Target, Yfhj from Bacillales: MNRNEQYERLAVILKEKNDVLNDSEAVTWVEVLWEDFETSLAKAGEPYPGEAKAFQYVIQQIDAYGAQLHLFQTKNEKFKHLMSKRNLH

Starting design, a 67-residue minibinder: MTIAEKREKFQNKLAFLENLQAEVKEAIKKSEDSELTEKLHELHIEVIPGMNSTNFDLGLVDIEEAQ

The two are predicted to dock like this:
Amino acid sequence: MNRNEQYERLAVILKEKNDVLNDSEAVTWVEVLWEDFETSLAKAGEPYPGEAKAFQYVIQQIDAYGAQLHLFQTKNEKFKHLMSKRNLH
Amino acid sequence: MTIAEKREKFQNKLAFLENLQAEVKEAIKKSEDSELTEKLHELHIEVIPGMNSTNFDLGLVDIEEAQ
């Protein structure tokens, strides 16, 4: 399964938990969460542990925070910054 | 629990995880045992997601405070 197919599947899961996000927003949040994992490990000097770990990380974030992700865009400067870097189309 | 108490809890957790990360990084630098070094890298990789989740928790406290 390629990266884009994994993103689409995670976006479907996210939309099941959050009915405020549209398709584009859900995919963008999945990309943000996936990149957050990869960037955090890279900045810490760790080799990339593989897409299976990244997929698992995004699932965990959706389970914990997915229903509230639409609120983060207006209230938290840290996530506004991440969204800006990711080119949120 | 009050908003202030929730924020302090998560700030303390983040500080603890930051200190743990620093100790793991120093242990990696000092290690000459390849098996120990591998285990320390595994620990480091687990600490990083914990720090990210704690930042999400602080974000939720900010949202609650604004309501």

The site on Yfhj was mostly helical. At one end, target L41 and A44 lay beside a loop carrying the acidic E46. The middle offered the polar groups of target D36, S40, Y57 and Q61, and the far end was a largely nonpolar patch around L33, Y65, L71 and F72. The binder laid its second helix along this surface, from H41 at the loop to I63 at the far end. All structures and binding changes described here came from computational prediction, and none was measured.

## Step 1: F56→H + L60→P

The double mutation F56→H + L60→P was predicted to be very harmful. In the starting design, binder F56 had rested against target L33, Y65, F72 and F79, and binder L60 against Y65, Q68 and F72. The variant could not be placed reliably on the target. Histidine is more polar than phenylalanine and proline disrupts helices, so either mutation could have been responsible.

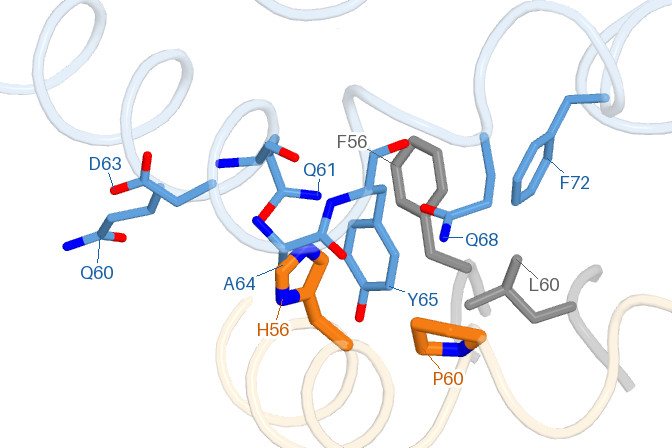
F56→H + L60→P laid onto the earlier design's pose, with old side chains in gray, new ones in orange and target residues, including Y65, Q68 and F72, in blue. Each close-up shows one of several predicted models, with close polar atoms joined by dashes; the text follows the consensus of the predictions, so the two can differ.

## Step 2: L60→F

With L60→F, predicted affinity decreased, and the starting design remained the incumbent, the best design so far. The phenylalanine met the same target residues as the leucine, Y65, Q68 and F72, while binder I63 lost touch with target K75. The larger ring gained no new partner and may have nudged the end of the helix away.

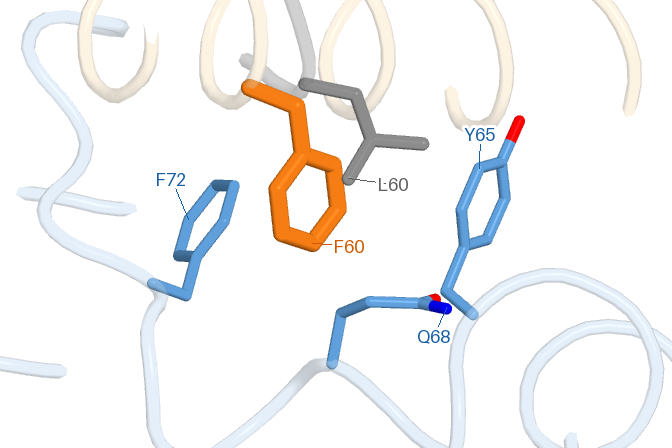
L60→F beside target Y65, Q68 and F72.

## Step 3: M51→I + D57→K

M51→I + D57→K was computed to be favorable, and the variant became the incumbent. Binder position 51 had no lasting contact with the target as either residue. Binder D57 had leaned on target Y65 and hydrogen-bonded to it, whereas the lysine lay against target A64. Binder S53 also lost its hydrogen bonds to target Q61 and Y65, and binder F56 its contact with target L33. These changes did not explain the gain, which could not be assigned to either mutation alone.

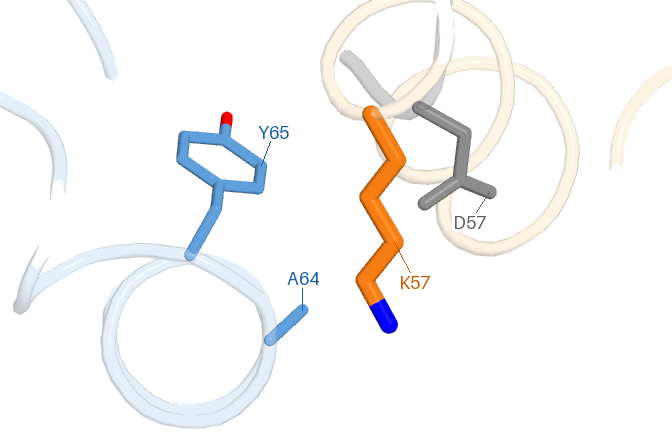
D57→K with target A64 and Y65.

## Step 4: L60→Y

Made on the new incumbent, L60→Y was predicted to diminish binding sharply. The leucine had sat against target Q68 and F72, but no trustworthy arrangement emerged for the tyrosine variant. Together with step 2, this suggested that aromatic rings fitted the position poorly, with the hydroxyl perhaps adding a cost of burial.

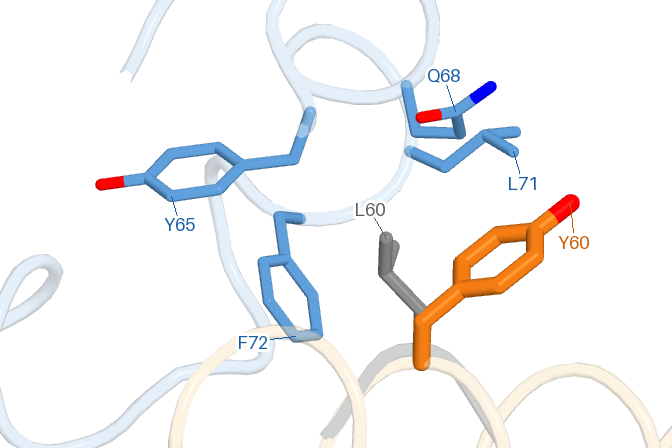
L60→Y among target Y65, Q68, L71 and F72.

## Step 5: I48→H + G59→D

Predicted affinity decreased steeply with I48→H + G59→D. Binder I48 had only grazed target S40, L41 and A44, and binder G59 had grazed target F72. The histidine pressed more closely on S40 and L41 and the aspartate on F72, while binder S53 parted from target Y65. Both mutations put polar groups against nonpolar side chains, which plausibly cost them hydration with little in return, though their separate effects were unknown.

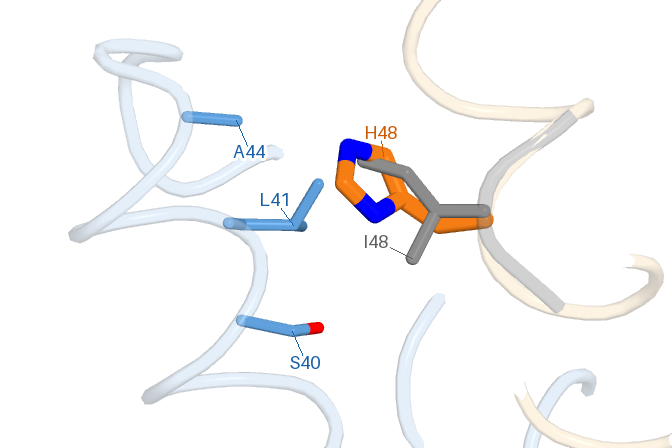
I48→H facing target S40, L41 and A44.

## Step 6: N52→H

N52→H was computed to be unfavorable. The asparagine had hydrogen-bonded to target S40 and Y57, and the histidine bonded to target D36 instead. Binder I48 and P49 gained some packing, but binder H44, S53 and K57 lost contact with target A44, Y65 and A64, respectively. The new bond apparently did not make up for the bridge between S40 and Y57.

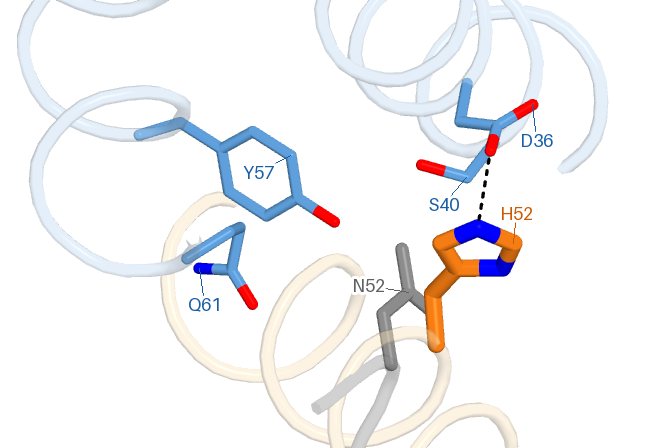
N52→H with target D36, S40, Y57 and Q61.

## Step 7: I48→T

The single mutation I48→T was predicted to be strongly harmful. Threonine settled against target S40 and L41, which the isoleucine had only brushed, and binder K57 left target A64. As in step 5, closer contact by a more polar residue accompanied a much poorer result. Position 48 therefore seemed to depend on hydrophobic character, however light its contacts looked.

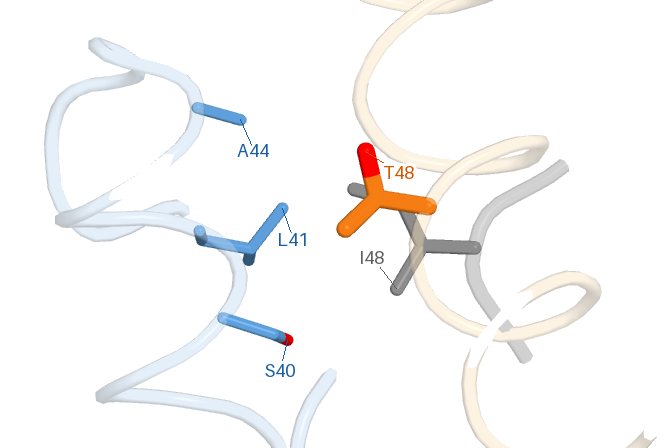
I48→T next to target S40, L41 and A44.

## Step 8: N52→S

N52→S was predicted to diminish binding. The asparagine's hydrogen bonds to target S40 and Y57 gave way to faint contact with target D36 and Y57, and binder S53 no longer rested on target Y65. Serine can form hydrogen bonds, but it was probably too short to span the partners that the amide had reached.

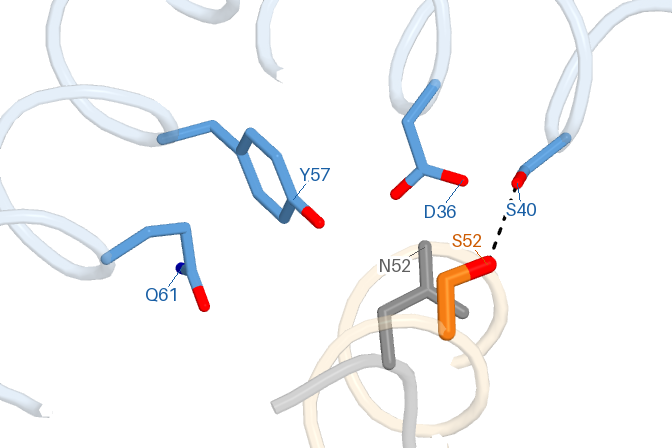
N52→S near target D36, S40, Y57 and Q61.

## Step 9: N52→Y

With N52→Y, predicted affinity decreased. The tyrosine lay against target S40 without the asparagine's hydrogen bonds. Binder I45 and I48 gained packing, while binder H44, S53 and K57 lost the same contacts as in step 6. Larger and smaller replacements had now fallen short, which pointed to the length and bonding geometry of the amide as what suited this spot.

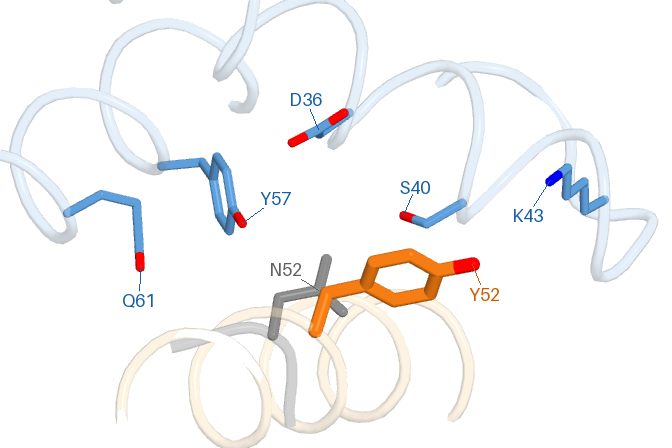
N52→Y amid target D36, S40, K43, Y57 and Q61.

## Step 10: E46→F + L60→F

The binder mutations E46→F + L60→F were computed to be highly unfavorable. Binder E46 had formed a salt bridge with target K53, and binder L60 had touched target Q68 and F72. The variant's position was too uncertain for its contacts to be read. Removing the charge may have compounded the penalty of L60→F, although that mutation had been tested alone only on an earlier incumbent.

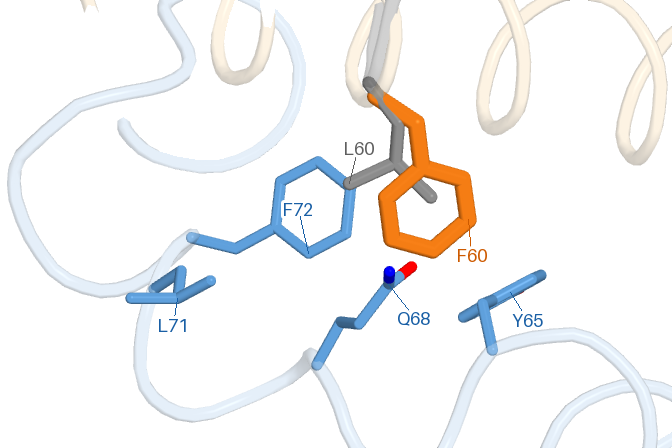
L60→F with target Y65, Q68, L71 and F72.

## Step 11: H44→R

H44→R was predicted to be harmful. The histidine had touched target A44 and E46 and hydrogen-bonded to the latter. Arginine kept both neighbors, forming a salt bridge with target E46 and a hydrogen bond to the backbone of A44. These richer contacts did not account for the loss. Ordering and desolvating a long, charged side chain may have cost more than the new interactions returned.

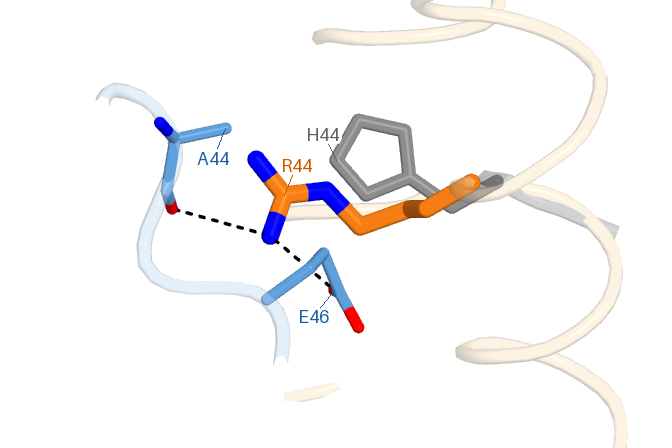
H44→R alongside target A44 and E46.

## Step 12: H41→R + H44→R

H41→R + H44→R was predicted to diminish binding greatly. Binder R44 behaved as in step 11, while binder position 41 exchanged its hydrogen bond and packing with target E46 for a salt bridge. Because the pair fared worse than H44→R alone on the same incumbent, H41→R appeared to add harm in this combination. Arginines a helical turn apart may have repelled each other while competing for one carboxylate.

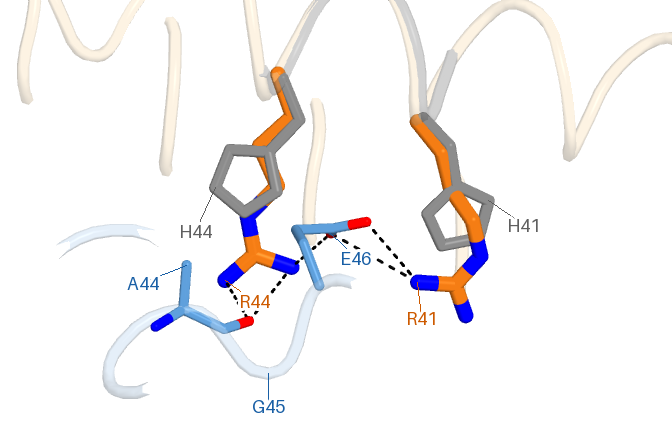
H41→R + H44→R with target A44, G45 and E46.

## Step 13: P49→V

The binder mutation P49→V was predicted to boost binding and joined M51→I + D57→K in the incumbent. Valine rested on target Y57, as proline had. Binder I45 shifted from target L41 to target F37 and P49, and binder I48 closed on target S40, while binder S53 and K57 lost their packing with target Y65 and A64. Valine restores the backbone NH that proline lacks, so a more regular helix may have seated its neighbors better.

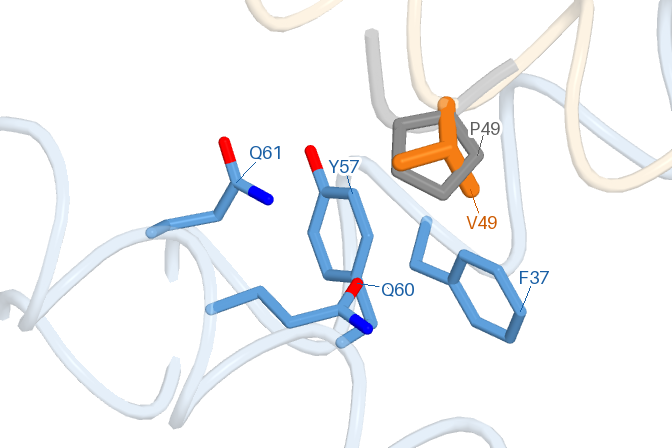
Binder P49→V near target F37, Y57, Q60 and Q61.

## Step 14: S53→P

A large decrease in predicted affinity followed S53→P. The serine had hydrogen-bonded to target Q61, whereas the proline simply lay against target Y65. Binder I45 also left target F37 and P49 and returned to L41, undoing the shift of step 13. Both the missing hydroxyl and the strain of a proline within the helix probably contributed.

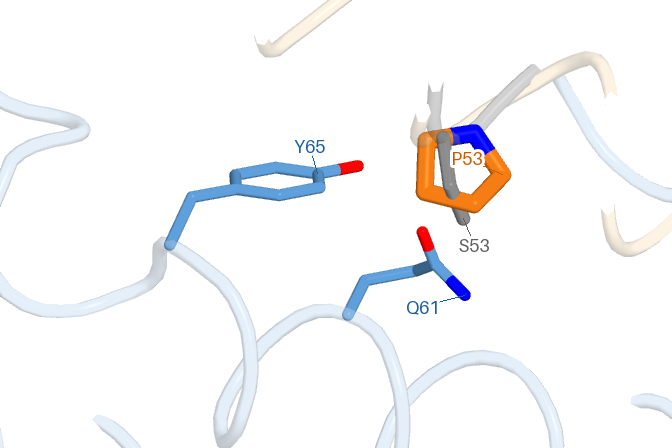
S53→P beside target Q61 and Y65.

## Step 15: K57→D

K57→D, a return to the starting residue, was predicted to be helpful and was carried forward. The lysine by then had no stable partner on the target. Aspartate recovered its hydrogen bond and packing with target Y65, binder S53 regained its packing and backbone hydrogen bond with that tyrosine, and binder N52 added a bond to target D36. This rebuilt polar network was the likely source of the gain. It also hinted that M51→I had driven step 3, but position 49 had changed in between.

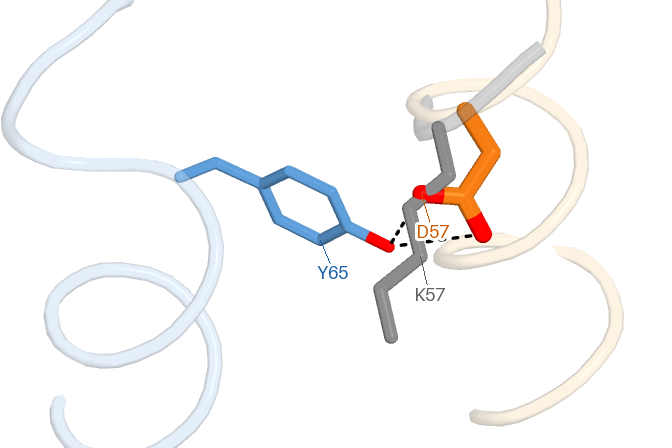
K57→D next to target Y65.

## Step 16: H41→I

H41→I was computed to be unfavorable. The histidine had hydrogen-bonded to target E46 and nestled against both it and target P47. Isoleucine only skimmed that glutamate, and binder I45 also lost it, meeting target L41 instead. Read with step 12, the result suggested that the loop preferred a compact ring able both to pack and to donate a hydrogen bond.

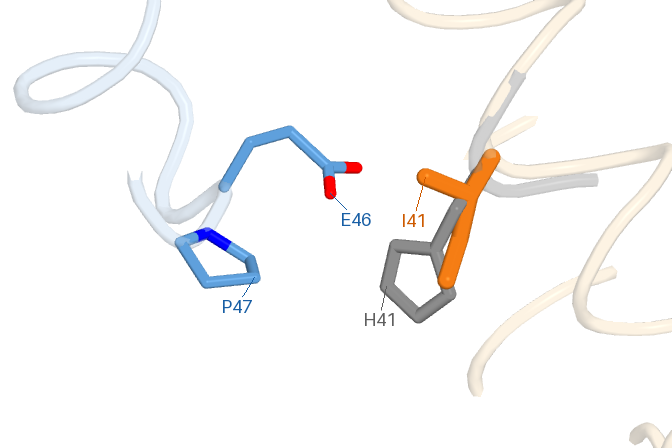
H41→I with target E46 and P47.

## Step 17: F56→M

F56→M was predicted to be harmless but brought no clear gain, so the incumbent kept its phenylalanine. The ring had contacted target L33, Y65, L69 and F72, and methionine reached target Y65, F72 and F79. Binder I63 picked up target K75, while binder N52 lost its bond to target D36. A large, flexible hydrophobic side chain apparently served this patch about as well as an aromatic one.

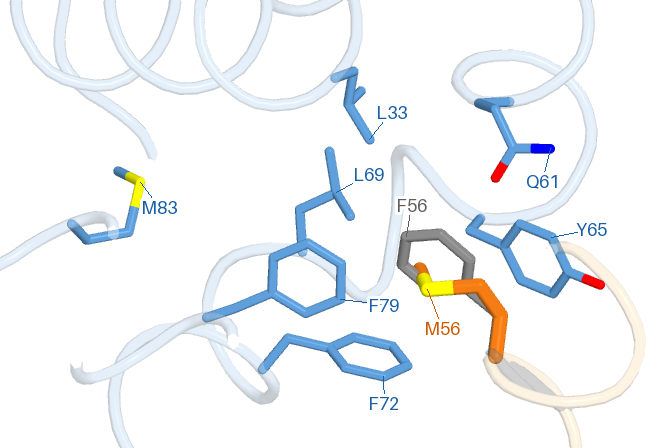
F56→M among target residues including L33, Y65, L69, F72 and F79.

## The final design and the site's preferences

The best design was the incumbent from step 15: MTIAEKREKFQNKLAFLENLQAEVKEAIKKSEDSELTEKLHELHIEVIVGINSTNFDLGLVDIEEAQ

It differed from the start only by P49→V + M51→I. Its predicted affinity was far higher, and its interface was modelled with confidence.

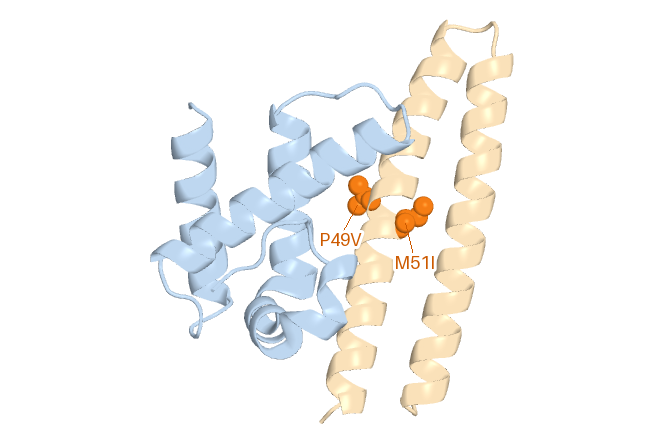
The whole final complex, with the target in pale blue, the binder in pale orange and the side chains from P49→V + M51→I as orange spheres.

The predictions favored a helix matched to each part of the site. At the target's E46 loop they favored histidines at binder positions 41 and 44, with hydrophobic I45 and I48 covering the adjacent surface. In the middle they favored valine over proline at binder position 49, against target Y57, and a set of short hydrogen-bonding side chains: binder N52 for target D36, S40 and Y57, binder S53 for target Q61 and Y65, and binder D57 for target Y65. Around target Y65 and F72 they favored a large hydrophobic residue at binder position 56, either phenylalanine or methionine, and leucine at 60. Binder I45 and I63 made contacts but were never varied, and M51→I was never tested alone.

The predictions disfavored proline within the binding helix, polar residues at binder position 48, aromatic rings at 60, every replacement tried for N52, isoleucine at 41, and arginines facing the acidic loop. An added salt bridge or a closer contact was not enough to raise predicted affinity, which seemed to depend more on matching each side chain's size and polarity to its place.